# Editing a minibinder against a protein-disulfide reductase

The target was a protein-disulfide reductase from Protostomia, or possibly one domain of it.

Target sequence: MASVFAGAKLYKNGGGEVDASVLEGKTVGIYFSAHWCPPCRNFTPLLKDFHAELVDADAEFEIVFVSFDRNEEDLKKYLEEAHGEWYYLGLGDALIQSLSAKYEVSGIPALIIVKPNGDLVTKNGRADVQAKPPAQALKAWTA

Starting minibinder: MSKEEVKKELKKLMREVGKYLDEGNEEKALETAVELLRFARDNGFKGPEELFENAAFDYEEEERFQSRQALKIMKFLSENEEFLKKKLQ

Computed backbone of the complex, before any changes:
């Protein structure tokens, strides 16, 4: 389990509330993004395909979307239009601000890769997704 | 004003807000944010999200710089939402 989400309330895109234990043993991509951000809307479909390939391969990888959207309507629209079948934090969750500060997120889209124990692997996950096949990227992150 | 002229003015005001924030001049950043939001409203934009979605980004310029400016400005508008709403009434 990524310890940065211990005790967190997560939601499954296309489902309901889930316990953070769904992340146990997995490398986690913490995806900072927003619907109002056109570069994010361009990147999210690439990340969706990347994630789907790893899921199809039964890889120990998950994504948690951390939204900078300002209202539920925009969040819901973004999830429906572009996001994969992964997890997200509800708007108003204190983790949105604390994770943004922890990883010094200054621009979006940003993809922060952490180990199952919560240790930082890279803040440049977006670049890896754009440059490498999914299995190769995950191998590098777990090395 | 034409749609092109509106977008140009919106980009200018957004850059000014970003500049004042970079300079630590919160007072001028707020004043310019009020001007930005009023101009946007008067030209049919419903809120800040629509501004960034439709006017603020130029995909042919350095995306990383624009993304940092957009996030900074959006956080600033959100932090001051109640003040800005009162000024726009």
């Amino acid at each position: 389990m990524a310890s940065v989400f211990a005790g967190a309330k997560l939601y499954k895109n296309g489902g309901g509330e889930v316990d953070a234990s769904v992340l146990e043993g997995k490398t986690v991509g913490i995806y900072f993004s927003a619907h109002w951000c056109p570069p994010c809307r361009n990147f999210t479909p690439l990340l969706k395909d990347f994630h789907a390939e790893l899921v199809d391969a039964d890889a120990e990888f998950e994504i948690v979307f951390v939204s900078f959207d300002r209202n539920e309507e925009d969040l819901k629209k973004y999830l429906e239009e572009a996001h994969g079948e992964w997890y997200y934090l509800g708007l108003g969750d204190a983790l949105i601000q604390s994770l943004s500060a922890k990883y010094e997120v200054s621009g979006i889209p940003a993809l922060i890769i952490v180990k199952p124990n919560g240790d930082l692997v890279t803040k440049n996950g977006r670049a890896d997704v754009q440059a490498k096949p999914p299995a190769q990227a995950l191998k590098a992150w777990t090395a | 004003m034409s749609k092109e002229e509106v977008k140009k003015e919106l980009k200018k005001l957004m850059r000014e807000v970003g500049k004042y924030l970079d300079e630590g001049n919160e007072e001028k950043a707020l004043e310019t944010a009020v001007e930005l939001l009023r101009f946007a409203r008067d030209n049919g934009f419903k809120g800040p999200e629509e501004l960034f979605e439709n006017a603020a980004f130029d995909y042919e310029e350095e995306e990383r710089f624009q993304s940092r400016q957009a996030l900074k400005i959006m956080k600033f508008l959100s932090e001051n939402e109640e003040f800005l709403k009162k000024k726009l009434q």

All structures and effects on binding described here were computed, and none has been tested experimentally.

## Step 1: E49R

With the starting design as the parent, E49R sharply lowered predicted affinity for the target. E49, in the binder's helix 3, had lain against target W36 and R70 and formed a salt bridge with R70, though it also sat near the target's acidic D74. The variant could not be placed reliably on the target. Reversing the charge presumably turned attraction to R70 into repulsion.

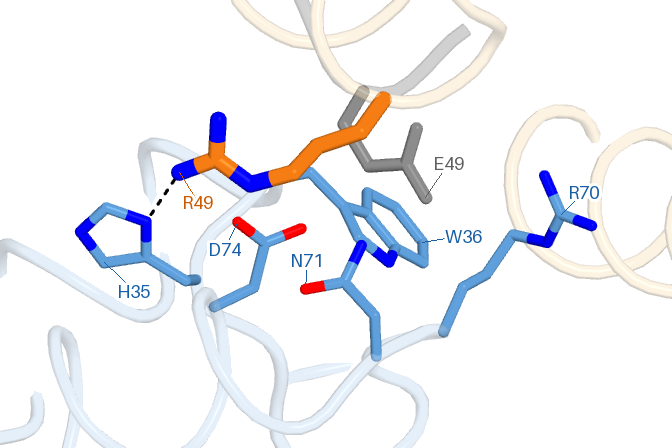
E49R near target W36, R70 and D74, with the old side chain in gray, the new one in orange and target residues in blue. Throughout, dashed lines are the polar contacts of just the one model drawn; a bond that most other predictions lack is treated as absent in the text.

## Step 2: E49I

The modeled interaction suffered badly with E49I, and again no dependable pose emerged. Isoleucine offered a hydrophobic surface and no charge to repel either target R70 or D74. That pointed to loss of the salt bridge as the problem common to both edits. The parent kept E49.

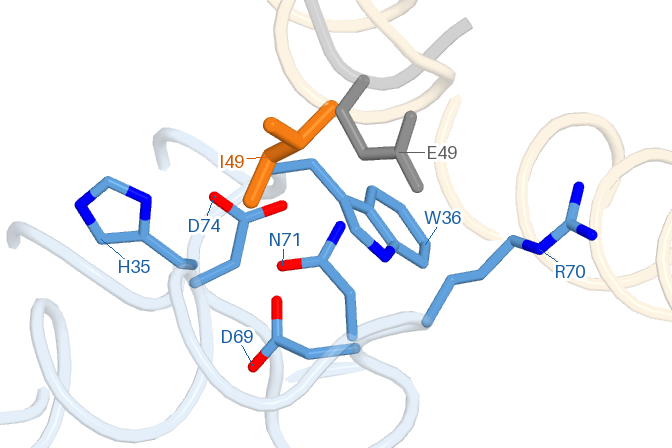
E49I with target H35, W36, R70 and D74.

## Step 3: E53R

The E53R variant's predicted affinity increased, and it became the parent. E53, also in helix 3, had made a salt bridge with target R41 and a backbone hydrogen bond with target W36. Arginine gave up the bridge but stayed against R41, kept the backbone bond, and added packing with H35 and W36 and a hydrogen bond to H35.

The interface shifted elsewhere too. Binder E62 and Q66 reached target P39, while binder F57 left P38 and P39 and binder S67 lost its hydrogen bond to the target's I108 backbone. The gain may reflect this rearrangement as well as the arginine's own contacts.

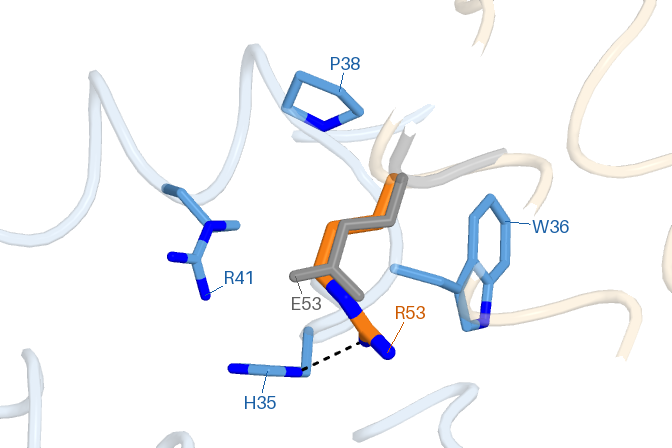
E53R with target H35, W36, P38 and R41.

## Step 4: Q66F

Q66F appeared highly beneficial to predicted binding and was carried forward. In the binder's helix 4, glutamine had touched target C37 and P39. Phenylalanine covered the whole stretch of W36, C37, P38 and P39, and its backbone formed a hydrogen bond with that of target I108. Tryptophan, cysteine and proline present a largely nonpolar surface, which probably suited an aromatic ring better than a polar amide.

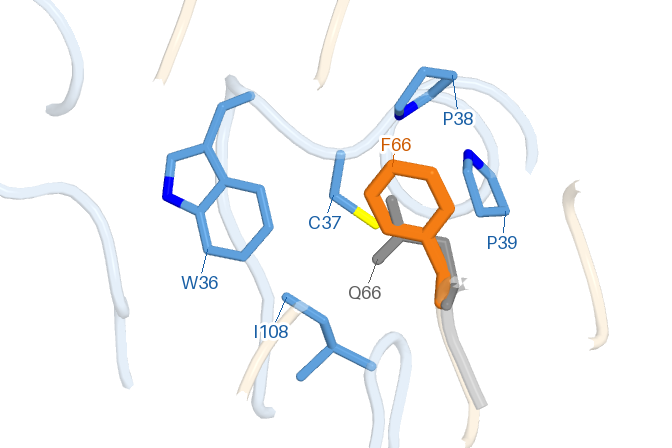
Q66F with target W36, C37, P38, P39 and I108.

## Step 5: F66Y

Relative to the new parent, F66Y greatly lowered predicted affinity. Tyrosine still lay across target W36 through P39, but the backbone bond to I108 disappeared, as did the contact between binder E62 and target P39. The added hydroxyl may have been hard to accommodate, nudging helix 4 out of position. F66 stayed.

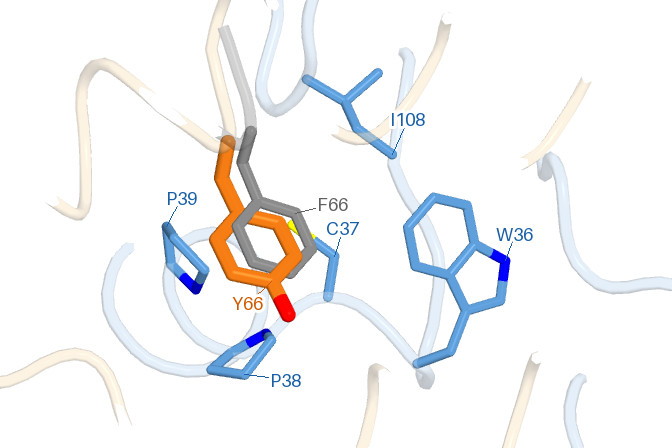
F66Y with target W36 through P39 and I108.

## Step 6: L71F

The computed interaction suffered heavily with L71F. Leucine, in helix 4, had rested against target W36 and F68. Phenylalanine kept F68 but left W36 for the target loop at V105, S106 and G107, and binder R53 gained a salt bridge with target D74. My reading is that the larger ring did not fit beside W36 and that the new contacts were poor compensation. The parent kept L71.

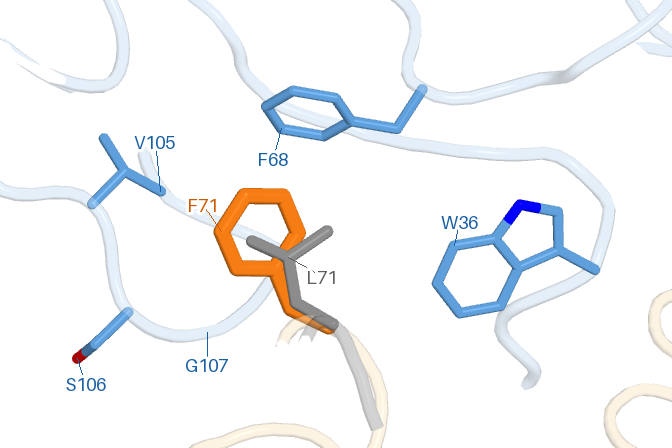
L71F with target W36, F68, V105, S106 and G107.

## Step 7: E63D

The E63D variant's predicted affinity decreased, so the edit was dropped. Both glutamate and aspartate at this helix 4 position formed a salt bridge with target R126, so the contacts did not explain the loss. The shorter side chain may have reached R126 with poorer geometry, and aspartate is also less favorable in a helix.

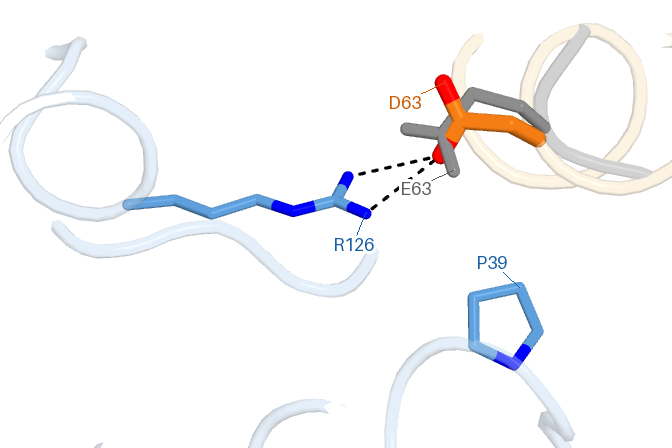
E63D with target P39 and R126.

## Step 8: F66Y/A70Y

F66Y/A70Y appeared strongly detrimental to predicted binding and was set aside. In the parent's helix 4, F66 covered target W36 through P39, while A70 only grazed W36. With both tyrosines, the binder had no reliable placement. Since F66Y had already been costly alone, this step could not establish the effect of A70Y.

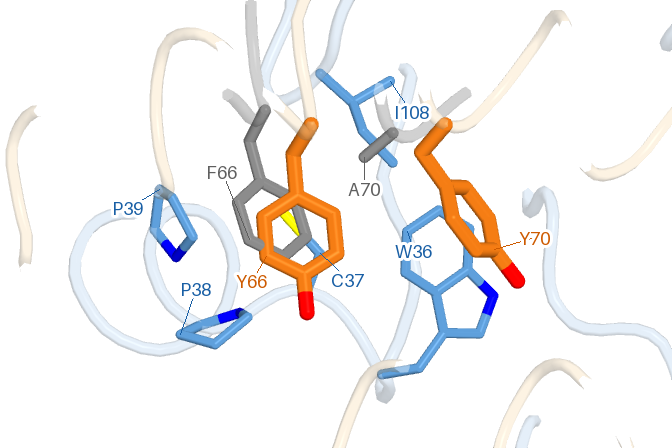
F66Y/A70Y with target W36 through P39 and I108.

## Step 9: P48E/S78E

Against the same parent, P48E/S78E lowered predicted affinity by a wide margin. Binder P48 in helix 3 had just brushed target R70, and binder S78 in helix 4 had hydrogen-bonded to it. E48 gained a salt bridge with R70, whereas E78 lay against it without the hydrogen bond. Losing that bond, losing the proline or crowding acids near binder E49 could each have contributed. Neither edit was kept.

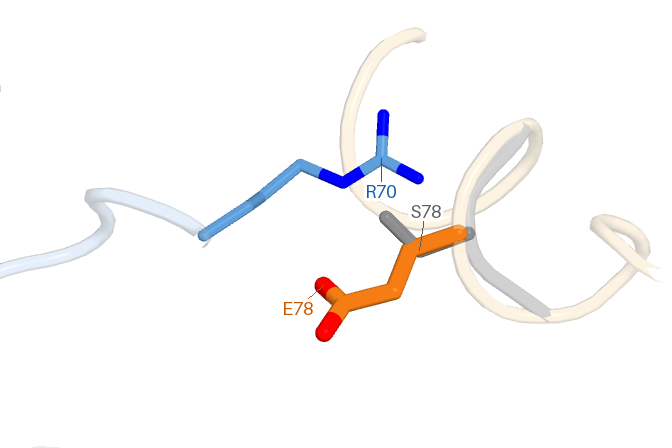
S78E, from the P48E/S78E variant, with target R70.

## Step 10: E62A

The modeled interaction benefited from E62A, which entered the parent. This helix 4 position touched target P39 both before and after, so the contacts offered no clear explanation. Plausibly, alanine spared the cost of holding a carboxylate against a nonpolar proline while also favoring the helix.

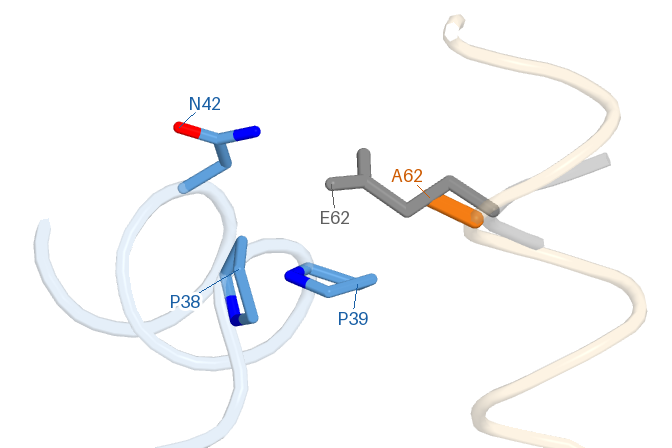
E62A with target P38, P39 and N42.

## Step 11: E49Y

The E49Y variant's predicted affinity fell steeply, and the parent was unchanged. The glutamate had still been touching target W36 and pairing with R70, while the tyrosine variant yielded no trustworthy complex. An aromatic ring can stack with tryptophan or arginine, but like the other replacements here, it could not supply the negative charge that seemed to matter.

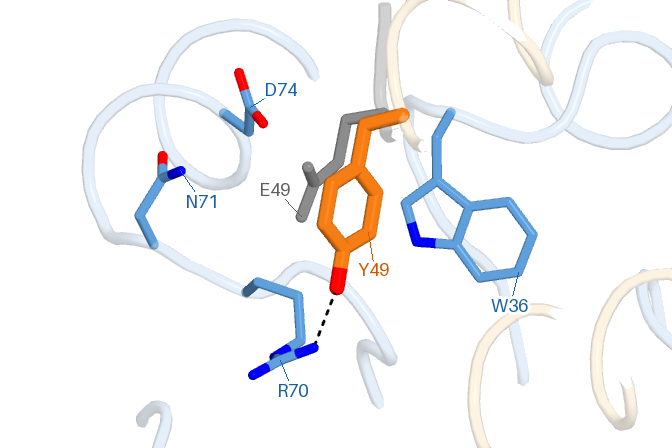
E49Y with target W36, R70, N71 and D74.

## Step 12: L77F

L77F appeared inconsequential for predicted binding, and the parent kept leucine. Both side chains at this helix 4 position made only glancing contact with target R70. The position probably lay too far toward the rim for extra bulk to help or hurt.

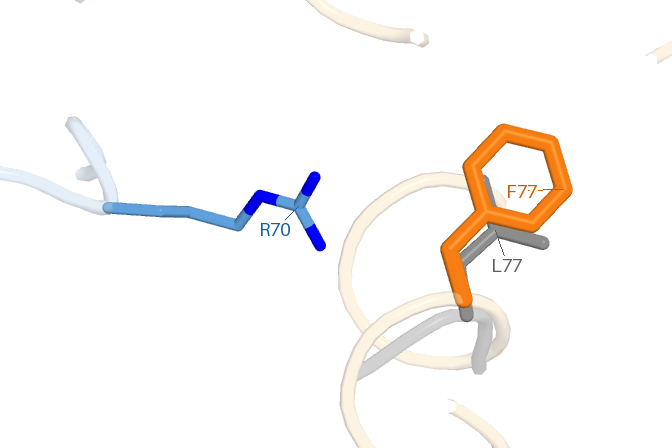
L77F with target R70.

## Step 13: A70Y

Compared with the parent, A70Y alone greatly lowered predicted affinity and was discarded. Alanine had made only slight contact with target W36, yet tyrosine left the binder without a credible pose. That light contact may have marked a tight space between helix 4 and the target, with no room for a ring.

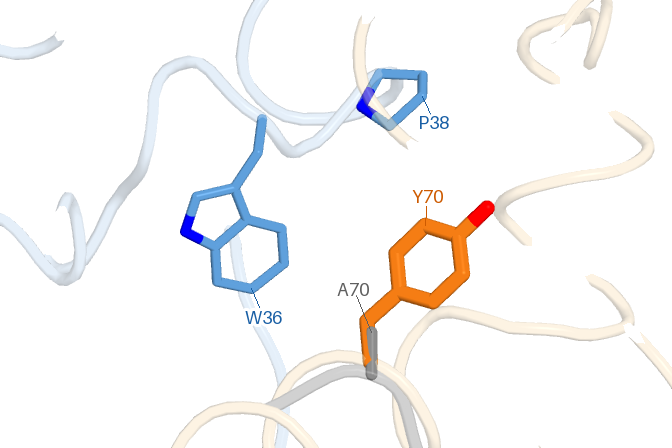
A70Y with target W36 and P38.

## Step 14: A56G/S78T

The computed interaction benefited from A56G/S78T, and both edits were carried forward. Position 56, in a binder loop, made no persistent target contact as either residue. T78 preserved the serine's hydrogen bond to target R70, while binder R53 lost its backbone bond to target W36. These contacts did not account for the gain. Glycine may have relaxed the loop, or threonine may have steadied the hydroxyl, but neither edit was tried alone.

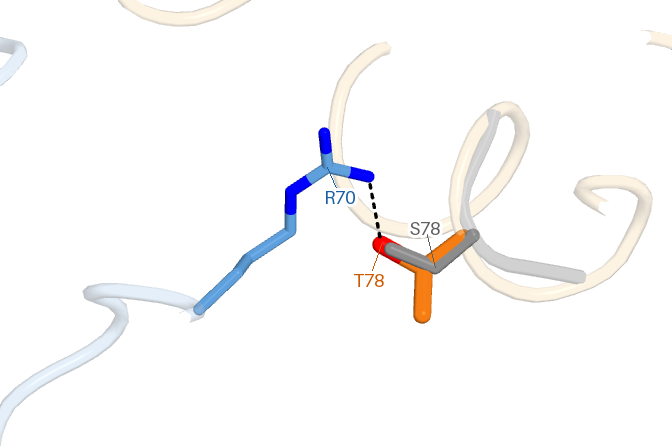
S78T, from the A56G/S78T variant, with target R70.

## Step 15: F52D

The F52D variant's predicted affinity decreased drastically, so F52 stayed. This helix 3 phenylalanine had leaned against target W36, and with aspartate no convincing pose was found. Putting a small, charged group beside the indole likely removed hydrophobic packing and may also have unsettled the binder's fold.

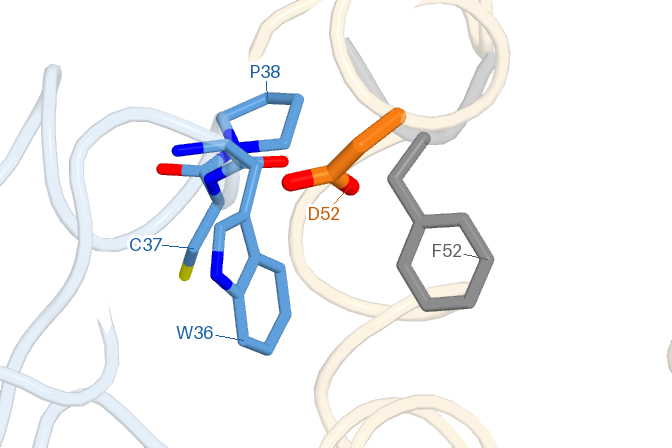
F52D near target W36, C37 and P38, with the variant laid onto the parent's pose.

## Step 16: P48L

P48L appeared severely detrimental to predicted binding and was not kept. The proline had only skimmed target R70, yet the leucine variant could not be positioned with confidence. So slight a contact hardly explained the loss. Proline may instead have shaped the backbone next to binder E49, which would also fit the result with P48E/S78E.

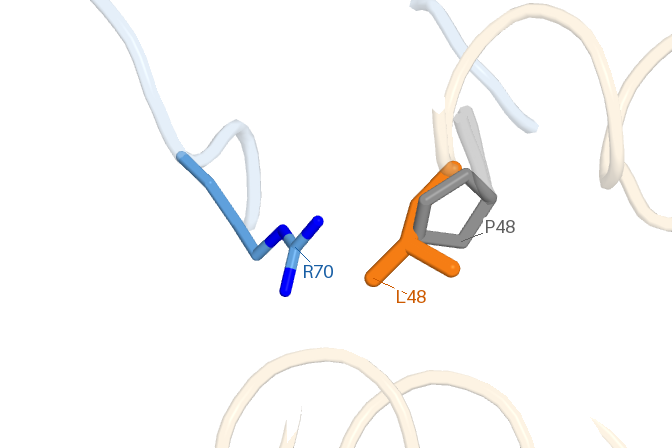
P48L near target R70, with the variant laid onto the parent's pose.

## The final design

The best design was the parent from step 14, carrying E53R/A56G/E62A/Q66F/S78T. Its predicted binding was far better than that of the start, and its interface was modeled with confidence.

Final sequence: MSKEEVKKELKKLMREVGKYLDEGNEEKALETAVELLRFARDNGFKGPEELFRNAGFDYEEAERFFSRQALKIMKFLTENEEFLKKKLQ

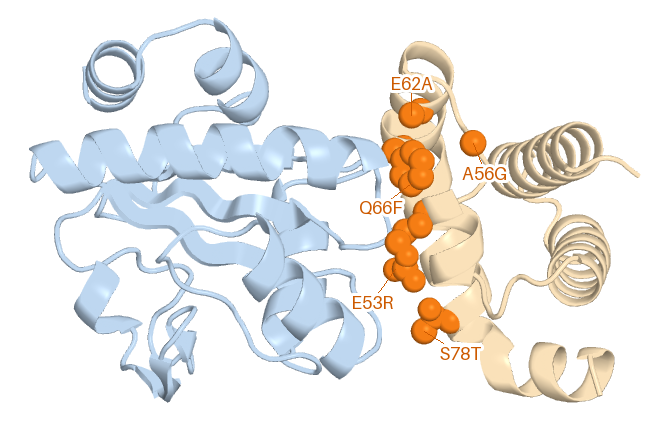
The final complex, with the target in pale blue, the binder in pale orange and side chains that differ from the start as orange spheres.

## What this target wants from a binder

The predictions favored nonpolar packing around target W36, which binder F52, F66, L71 and M74 all touched. Fit mattered alongside chemistry. Phenylalanine was preferred at binder position 66, covering target W36 through P39 with a backbone bond to I108. Leucine was preferred at 71, between target W36 and F68, and alanine at 62 and 70.

Around that core, the models favored specific polar partners: binder E49 for target R70, and binder E63 for target R126. Arginine suited binder position 53, where it hydrogen-bonded to target H35 and, in the final model, paired with D74. A small hydroxyl side chain at 78 offered R70 a hydrogen bond, although threonine's advantage was seen only together with G56.

The predictions argued against replacing binder E49 or P48, putting charge at 52, shortening E63, adding a hydroxyl to F66, or placing aromatic bulk at 70 or 71. They also counseled caution about new salt bridges, since both L71F and P48E/S78E gained one and still fared far worse than their parent.